Editing an antibody against a plant Gnk2-homologous domain

A phenylalanine on one of the target's β-strands lay where the antibody's two chains met, with loops from both resting against it. The target was the Gnk2-homologous domain of probable cysteine-rich repeat secretory protein 6 from Arabidopsis thaliana, and the binder was an antibody Fv. Every structure and binding outcome here was predicted by computation, and none was measured.

The target sequence: QPSQNLTDCNQFPDTYQSNRNTVLSTLRNHSSLGSYYFNATAGLSPNTVYGMFLCIGNISKTSCSNCVHSATLEMDKSCESHDTSFMFSDECMVRYSDNSF

The starting antibody: VH: EVQLVQSGAEVKKPGASVKVSCKASGYVSPLAFFHWVRQAPGQGLEWIGGIQLLFGITKYRQKFQGRVTMTADTSTSTVYMELSSLRSEDTAVYYCARLKGLYVSGRFIYGVDVWGQGTLVTVSS VL: DVQVTQSPSSLSASVGDRVTITCRSSQSLLSGSGNNDLSWYLHKPGKAPQLLIYEASTRASGVPDRFSGSGSGTDFTLTISSLQPEDFATYYCMQTRKQRLTFGQGTKVEIK

Backbone model:
């Protein structure tokens, strides 16, 4: 119940950002289960969020999970609106969008 | 060791288009992301945009949206930047660069890893 | 887009001088993980840019100890503790917090 800074959009996400956070959490969980690829969807039109992660096949499950966790946690803190967002490294990519891909 | 080799210098008239290539020699991850940066005479470095090799996912600086198209050929590890409706202000050296995401201590940060040699594009009447 | 503004635009200094360049961002570059997503580059005419500092304060491999970075949030500083003849160049900060990267306008360092 601490008061929140109303100018901090990370603490007061709109519907799209809330759905995005749900997608990112789902991706994070599946990377923890050992998947090298997963896609997820959350929310209803016009606030639907589509997301996916992919790890290259020549790294360990632990490296894949660490990469996806780091990327998704950093993306959780973005205040960007209905834009496509992605993070890439040599080991994994994470992407979300308001359009299916 | 990866090197980025760009296509040669170009001379163009106003209104034309130019397409610059950037080929990676050596191994690059299929997830690699390549950036294009330019420097006009007497100006600073200006980011134009970037493209991910495997899926062709692009992000462009807003100023170039509608005039720039980036493409990738995964079979040759080559990326391209095409700039249309050229003006004299587009005279510049165009660089491609591979920006490597670093995973350090649970943090995801970007650093530029390697740069191409640059391609001079001259736009003159 | 995030704007980053450097100061000064140019400076003249002697070999051995301490040089300080500042970079100010229109938005905080501090990530939720505590990283400052700001890099510093050196650029000489006819050569590709060279990474000096990433994450505001971490020296890139092979970069001499005289280069250091500091700052957090919106205000950042590159310091050259003892200027050498090879340090004559233009220096740029670049933000990497947002997907559309932006460079500062550059600071030209001239050796007297």
């Amino acid at each position: 119940q601490p008061s929140q800074n109303l100018t901090d959009c990370n603490q007061f996400p709109d519907t799209y950002q809330s759905n995005r956070n749900t997608v990112l959490s789902t991706l994070r969980n599946h990377s923890s289960l050992g998947s090298y690829y997963f896609n997820a969807t959350a929310g209803l039109s016009p606030n639907t969020v589509y997301g996916m992660f992919l790890c290259i096949g020549n790294i360990s499950k632990t490296s894949c999970s660490n990469c996806v966790h780091s990327a998704t946690l950093e993306m959780d803190k973005s205040c960007e609106s209905h834009d496509t967002s992605f993070m890439f490294s040599d080991e994994c990519m994470v992407r979300y969008s308001d359009n299916s891909f | 060791e990866v090197q980025l080799v760009q296509s040669g210098a170009e001379v163009k008239k106003p209104g034309a288009s130019v397409k610059v290539s950037c080929k990676a020699s050596g191994y690059v991850s299929p997830l690699a992301f390549f950036h294009w940066v330019r420097q006009a005479p007497g100006q600073g470095l200006e980011w134009i945009g970037g493209i991910q090799l495997l899926f062709g996912i692009t992000k462009y600086r807003q100023k170039f949206q509608g005039r720039v198209t980036m493409t990738a050929d995964t079979s040759t590890s080559t990326v391209y930047m095409e700039l249309s409706s050229l003006r004299s202000e587009d005279t510049a050296v165009y660089y491609c660069a591979r920006l490597k995401g670093l995973y350090v201590s649970g943090r995801f940060i970007y650093g530029v890893d390697v740069w191409g040699q640059g391609t001079l594009v001259t736009v003159s009447s | 887009d995030v704007q980053v503004t450097q100061s000064p635009s140019s400076l003249s200094a002697s070999v051995g001088d301490r040089v300080t360049i500042t970079c100010r961002s229109s938005q905080s570059l501090l990530s939720g993980s505590g990283n400052n997503d700001l890099s510093w580059y050196l650029h000489k005419p006819g050569k590709a840019p060279q990474l000096l500092i990433y994450e505001a304060s971490t020296r890139a491999s092979g970069v001499p100890d005289r280069f250091s970075g500091s700052g957090s949030g919106t205000d950042f500083t590159l310091t050259i503790s003892s200027l050498q003849p090879e340090d004559f160049a233009t220096y740029y900060c670049m933000q990497t917090r947002k997907q559309r990267l932006t460079f500062g306008q550059g600071t030209k360092v001239e050796i007297k």

Residues are numbered sequentially along each chain, not by an antibody convention. That phenylalanine was the target's F86, part of a nonpolar surface that included L54, I56, F88 and M93. Beside it ran a helix carrying C67, S70 and E74, and nearby loops held the acids E80, D83 and D90. The heavy chain covered most of the nonpolar surface, while the light chain faced the region around E74 and D83. Each mutant was compared with the parent, meaning the best design at that point.

Mutant 1. With light-chain K98→S, the predicted complex was likely no different in strength from the parent's. This CDR-L3 lysine only grazed the target's E80, as did the serine, so there seemed little to lose. The parent stayed.

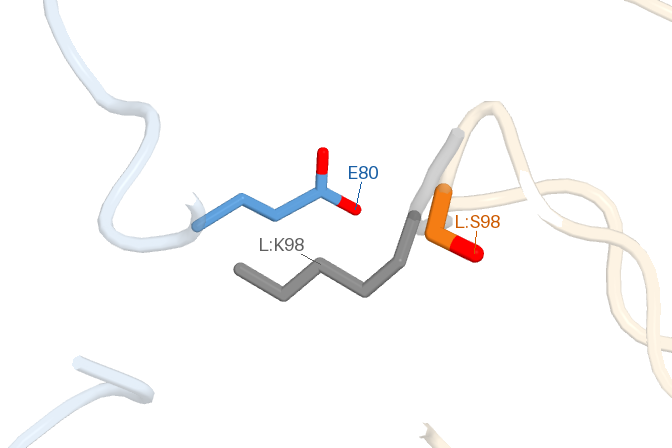
Light-chain K98→S, with the old side chain in gray, the new one in orange and the target's E80 in blue. These views use one predicted model apiece and draw its polar contacts as dashes; the description keeps to bonds found in a majority of the models.

Mutant 2. With heavy-chain Y103→L, the modelled binder may well have bound less avidly, and the edit was set aside. The CDR-H3 tyrosine had lain along the target's helix and hydrogen-bonded to the backbone of N66. Leucine touched the target's C67, S70, A71 and M87 and made a backbone hydrogen bond to S89, but heavy-chain F108 lost its hold on target A71 and F88. The rearrangement perhaps cost more than it returned.

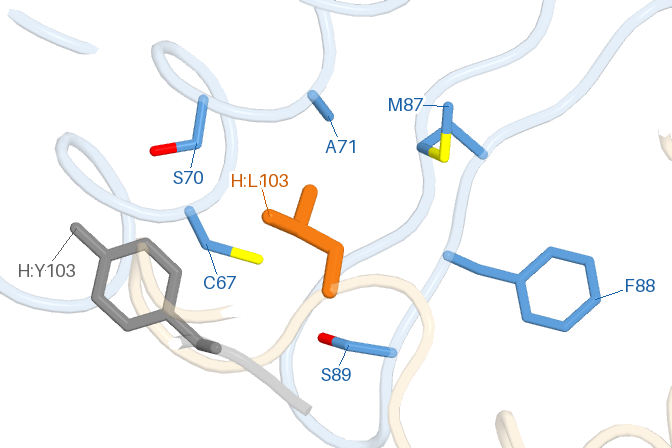
Heavy-chain Y103→L, with the parent laid onto the new pose, among target C67, S70, A71, M87, F88 and S89.

Mutant 3. For heavy-chain F33→M + G106→H, predicted binding deteriorated. Methionine in CDR-H1 still met the target's F86 and F88, though without an aromatic ring, and histidine in CDR-H3 lost the glycine's backbone hydrogen bond to target S70. Either edit could have been responsible, and neither was kept.

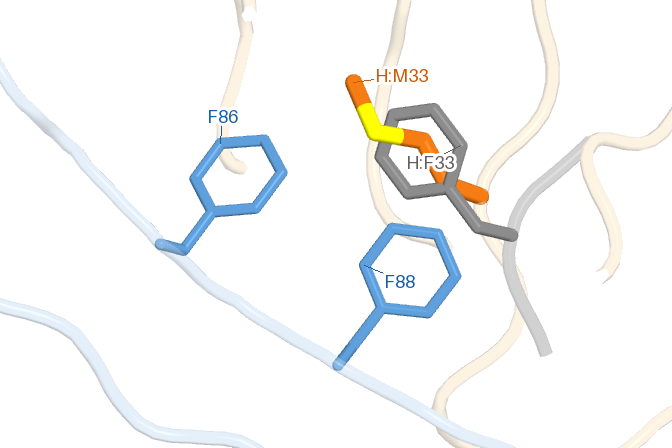
Heavy-chain F33→M beside the target's F86 and F88.

Mutant 4. Heavy-chain L31→D was assessed, and the binder was predicted to underperform the parent by a wide margin. This CDR-H1 leucine had nestled against the target's I56, C92 and M93. With aspartate, the antibody could not be placed reliably at all. A carboxylate is costly to strip of water, and that nonpolar patch presumably offered nothing in exchange.

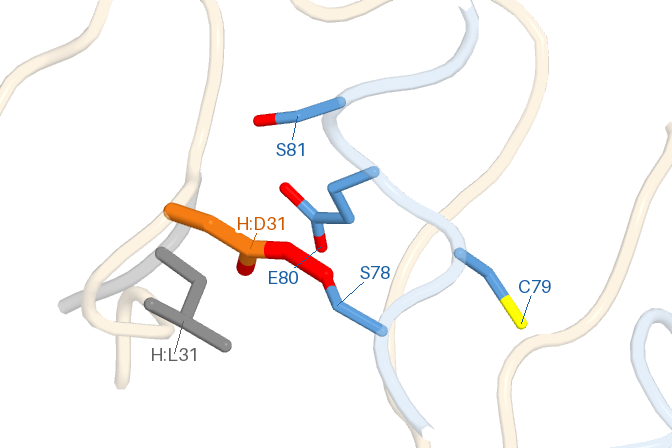
Heavy-chain L31→D, with the parent laid onto the new pose and target S78, C79, E80 and S81 drawn.

Mutant 5. The complex bearing heavy-chain K59→F was predicted to be about as tight as the parent's. The CDR-H2 lysine had formed a salt bridge with target D83, bonded to the backbone of T84 and leaned on F86. Phenylalanine found no lasting partner, and the antibody shifted. New heavy-chain packing on target M87 and F88 may have offset the losses. Lysine stayed.

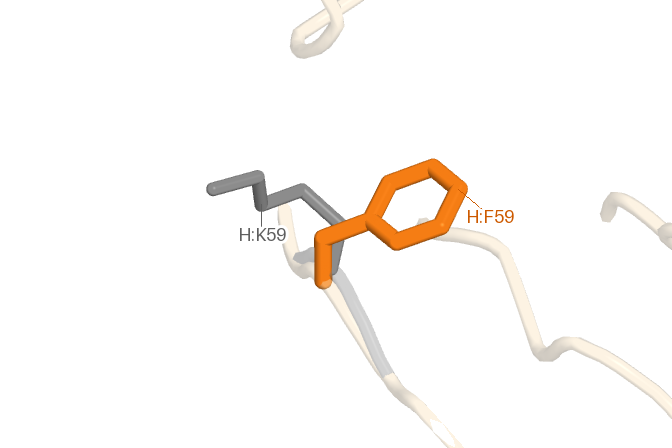
Heavy-chain K59→F, with the parent laid onto the new pose and no target residue near enough to draw.

Mutant 6. With heavy-chain P30→I + Y103→L, the binder was expected to bind more avidly, and it became the parent. Isoleucine, like proline, only brushed the target's I56. Leucine kept just the contact with target C67, while heavy-chain L99 gained packing on target F88. Since Y103→L alone had probably hurt, replacing the CDR-H1 proline may have changed how the loops settled, but the contacts did not show how, and P30→I was never tried alone.

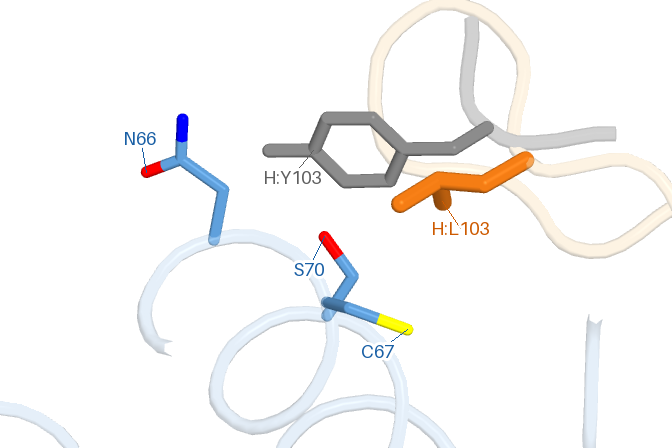
Heavy-chain Y103→L beside the target's N66, C67 and S70.

Mutant 7. For light-chain G32→R, computed binding persisted essentially unchanged. The CDR-L1 glycine had made backbone hydrogen bonds to the target's E74 and K77. Arginine kept the first and replaced the second with packing against K77, apparently an even trade. Glycine was retained.

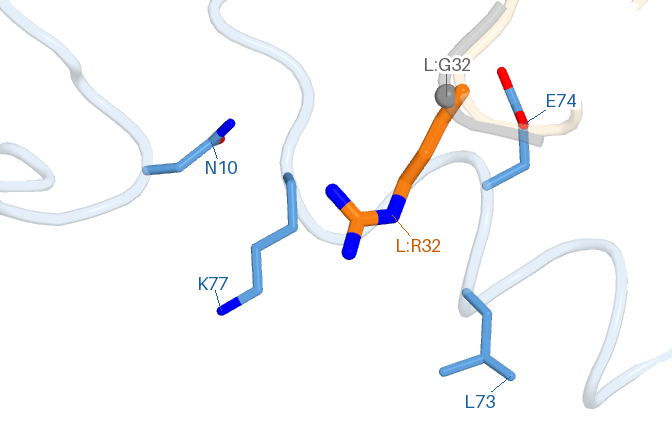
Light-chain G32→R with the target's N10, L73, E74 and K77.

Mutant 8. Light-chain R97→H + K98→S was assessed, and the modelled binder performed like the parent, which stayed. In this parent the arginine formed a salt bridge with target E74, and the lysine now formed one with E80. Both disappeared. However, light-chain S31 gained a hydrogen bond to target E74 and heavy-chain K59 regained its pairing with target D83, which may have compensated.

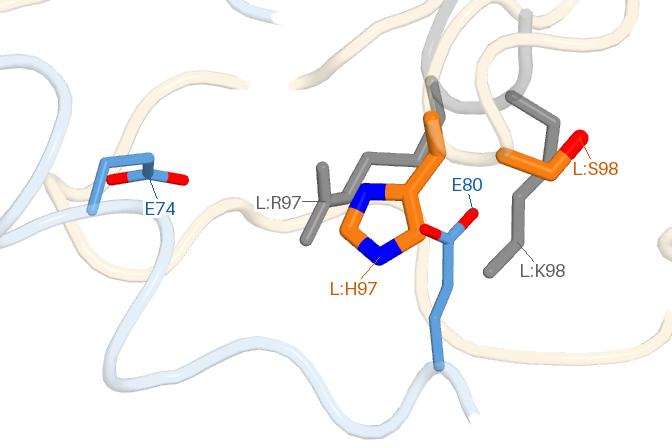
Light-chain R97→H + K98→S beside the target's E74 and E80.

Mutant 9. The complex bearing heavy-chain S29→Y was predicted to be slightly tighter, and the edit was carried forward. The CDR-H1 serine had touched target D90 and hydrogen-bonded to its backbone. Tyrosine gave up that bond but packed against both D90 and F88, plausibly because its ring reached farther. The salt bridge from heavy-chain K59 to target D83 also returned.

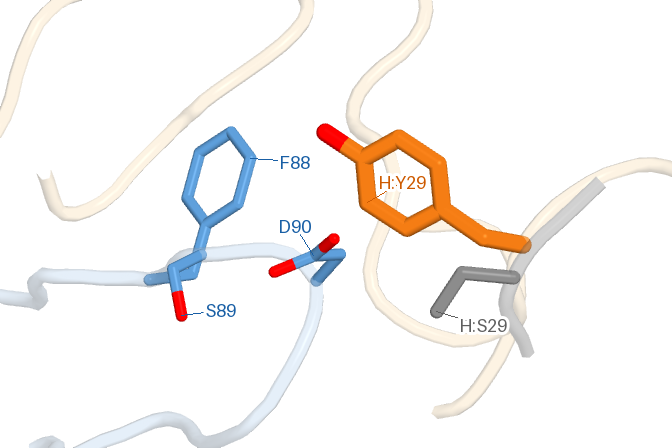
Heavy-chain S29→Y beside the target's F88, S89 and D90.

Mutant 10. With heavy-chain Y29→F, the binder was expected to bind a little less avidly. Removing the hydroxyl left the ring against target D90 but no longer against F88. The hydroxyl may have helped seat the ring, although it had made no hydrogen bond to the target. Tyrosine stayed.

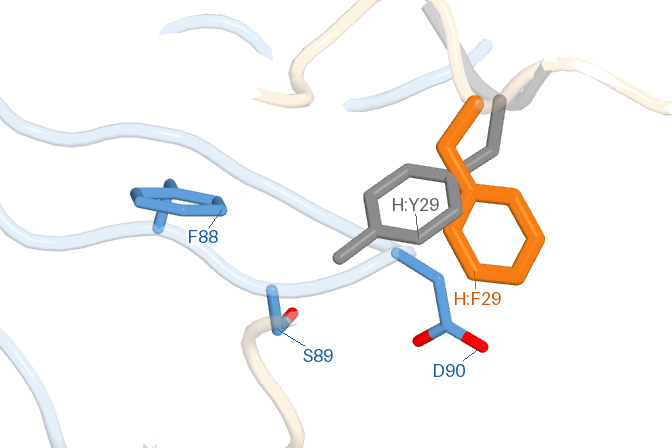
Heavy-chain Y29→F beside the target's F88, S89 and D90.

Mutant 11. For light-chain K98→F, predicted binding deteriorated sharply. The lysine had both packed against target E80 and paired with its charge, whereas phenylalanine hardly reached it. The antibody shifted, and heavy-chain F33 and I57 came off target F86. A bulky, uncharged ring seemed poorly suited to this acidic edge.

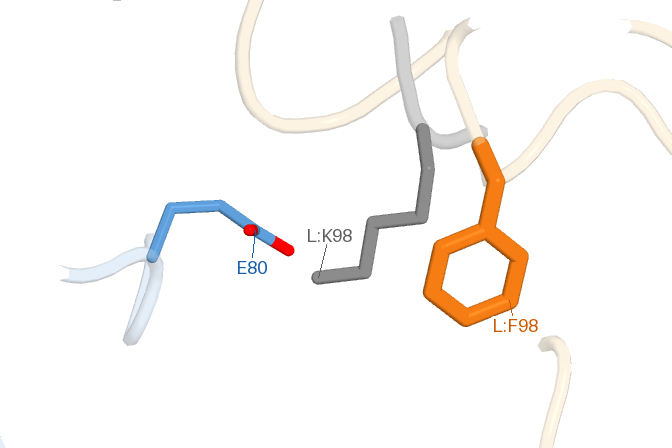
Light-chain K98→F beside the target's E80.

Mutant 12. Light-chain K98→S was assessed again, and this time the binder was predicted to underperform the parent. Serine lost the packing and salt bridge with target E80, and light-chain R97 lost its bridge to target E74. In mutant 1 the lysine had had no bridge to lose, which could explain the difference. Yet mutant 8 had tolerated that loss, so the lysine's value evidently depended on its surroundings.

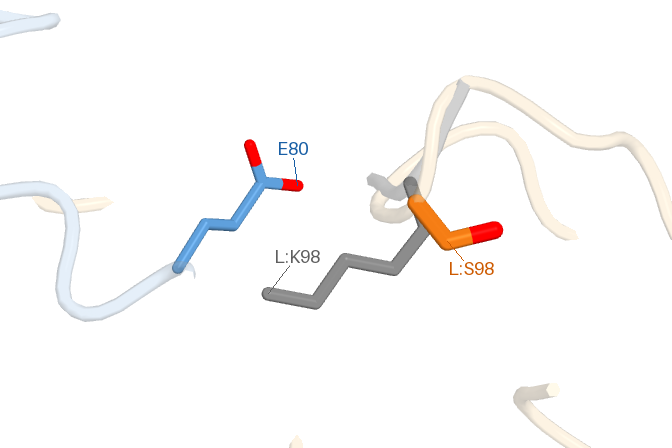
Light-chain K98→S beside the target's E80.

Mutant 13. The complex bearing light-chain Q99→M was predicted to be far looser than the parent's. This CDR-L3 glutamine had rested on the target's S85 and F86 and hydrogen-bonded to the F86 backbone. Methionine, similar in length but lacking the amide, kept only the F86 packing, and the antibody moved. The hydrogen bond may have helped hold it in register with the strand.

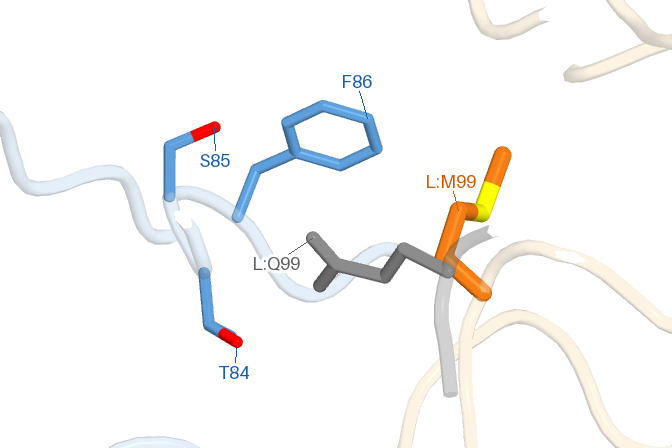
Light-chain Q99→M beside the target's T84, S85 and F86.

Mutant 14. With light-chain Q99→V, the binder was expected to bind far less avidly. Valine also touched target F86 while losing the backbone bond and the S85 contact, and heavy-chain L103 and F108 came away from target C67. A long and a short nonpolar side chain had now fared alike, suggesting that the amide mattered. Glutamine stayed.

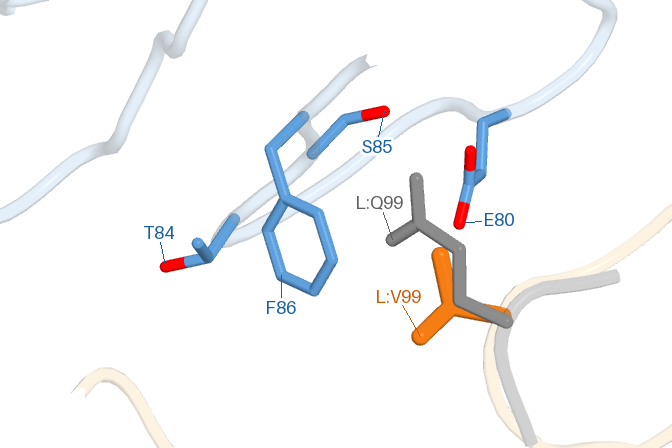
Light-chain Q99→V with the target's E80, T84, S85 and F86.

Mutant 15. For light-chain G32→E, computed binding deteriorated. Glutamate kept the backbone bond to target E74 and packed against E74, K77 and S78, but it lost the bond to K77 and brought its negative charge close to E80. Arginine had lost that same bond without penalty in an earlier parent, so repulsion seemed a likelier cause than bulk.

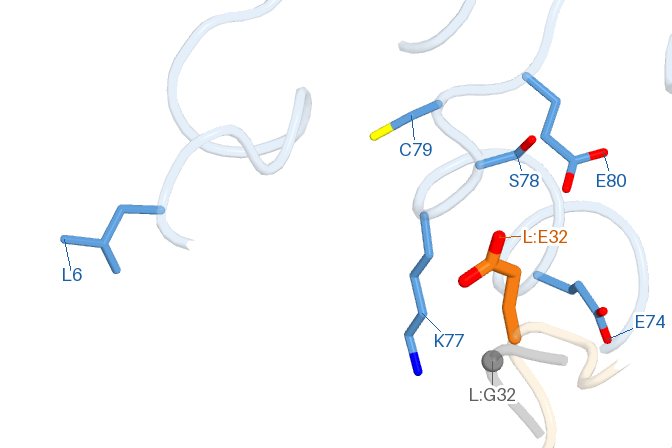
Light-chain G32→E with the target's L6, E74, K77, S78, C79 and E80.

Mutant 16. Heavy-chain I57→R + L102→P was assessed, and the modelled binder fell far short of the parent. The CDR-H2 isoleucine had sat against target F86, M93 and R95, while the CDR-H3 leucine only skimmed target S89 and D90. No dependable binding arrangement emerged for the mutant. Arginine might have been repelled by the target's R95, or proline might have distorted its loop, but the two effects were not separated.

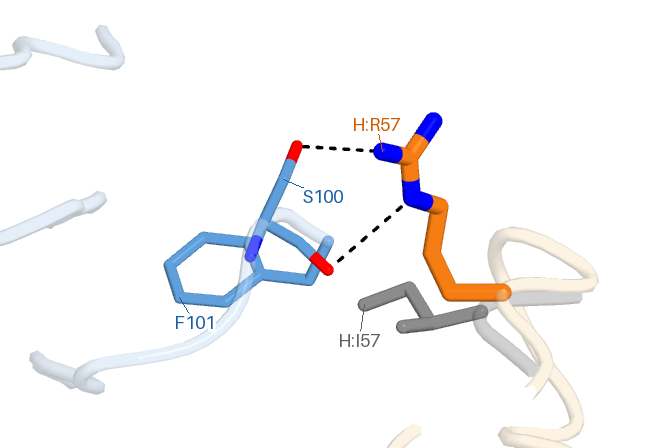
Heavy-chain I57→R, with the parent laid onto the new pose and target S100 and F101 drawn.

Mutant 17. With heavy-chain Y29→K + L102→K, the predicted complex was likely no tighter or looser, and the parent stayed. Heavy-chain K29 exchanged the tyrosine's contact with target F88 for a salt bridge with D90, while heavy-chain K102 made no consistent contact. Heavy-chain K100 also paired with target D90, but light-chain R100 lost its bridge to target D83. Gains and losses appeared to cancel.

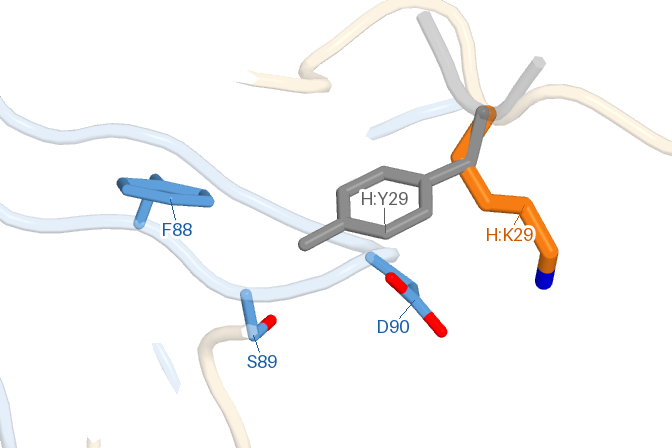
Heavy-chain Y29→K beside the target's F88, S89 and D90.

Mutant 18. With heavy-chain L102→R, the binder was expected to bind slightly more avidly, and the edit was kept. Leucine had grazed target S89 and D90, and arginine grazed only S89. Elsewhere, heavy-chain Q52 replaced heavy-chain K59 against target F86, and heavy-chain I57 left target M93. Longer-range attraction to the acidic site was possible, but the contacts did not clearly explain the gain.

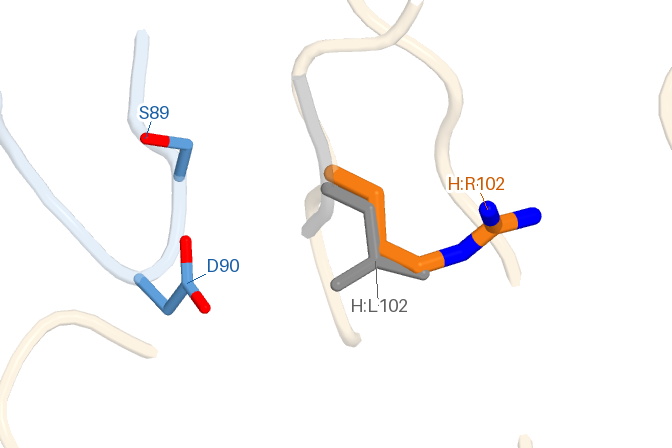
Heavy-chain L102→R beside the target's S89 and D90.

That mutant was the best design overall. It carried heavy-chain S29→Y + P30→I + L102→R + Y103→L with an unchanged light chain. Its interface was modelled with confidence, and it was predicted to bind far better than the starting antibody.

The final sequence: VH: EVQLVQSGAEVKKPGASVKVSCKASGYVYILAFFHWVRQAPGQGLEWIGGIQLLFGITKYRQKFQGRVTMTADTSTSTVYMELSSLRSEDTAVYYCARLKGRLVSGRFIYGVDVWGQGTLVTVSS VL: DVQVTQSPSSLSASVGDRVTITCRSSQSLLSGSGNNDLSWYLHKPGKAPQLLIYEASTRASGVPDRFSGSGSGTDFTLTISSLQPEDFATYYCMQTRKQRLTFGQGTKVEIK

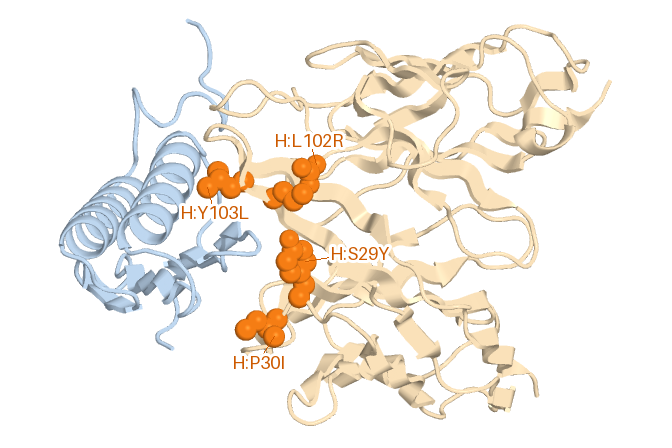
The whole final complex, with the target in pale blue, the binder in pale orange and the side chains that differ from the start as orange spheres.

So what did this target want? The predictions favored nonpolar side chains over its nonpolar surface: heavy-chain L31 against target I56, C92 and M93, and heavy-chain F33 and I57 around target F86. Heavy-chain F55 covered target L54 and M93, and heavy-chain F108 and Y110 met target F88, though those binder positions were never edited. A tyrosine at heavy-chain 29 and an arginine at 102 each helped slightly, while leucine at 103 was favored only together with isoleucine at 30.

Around that core, the predictions favored polar partners, above all a glutamine at light-chain 99 to bond with the backbone of target F86. Basic side chains at light-chain 97, 98 and 100 and heavy-chain 59 suited the target's E74, E80 and D83, although individual salt bridges came and went and could sometimes be spared. The things to avoid were an acid at heavy-chain 31 or light-chain 32, an aromatic ring at light-chain 98, and a nonpolar substitute for the amide at light-chain 99.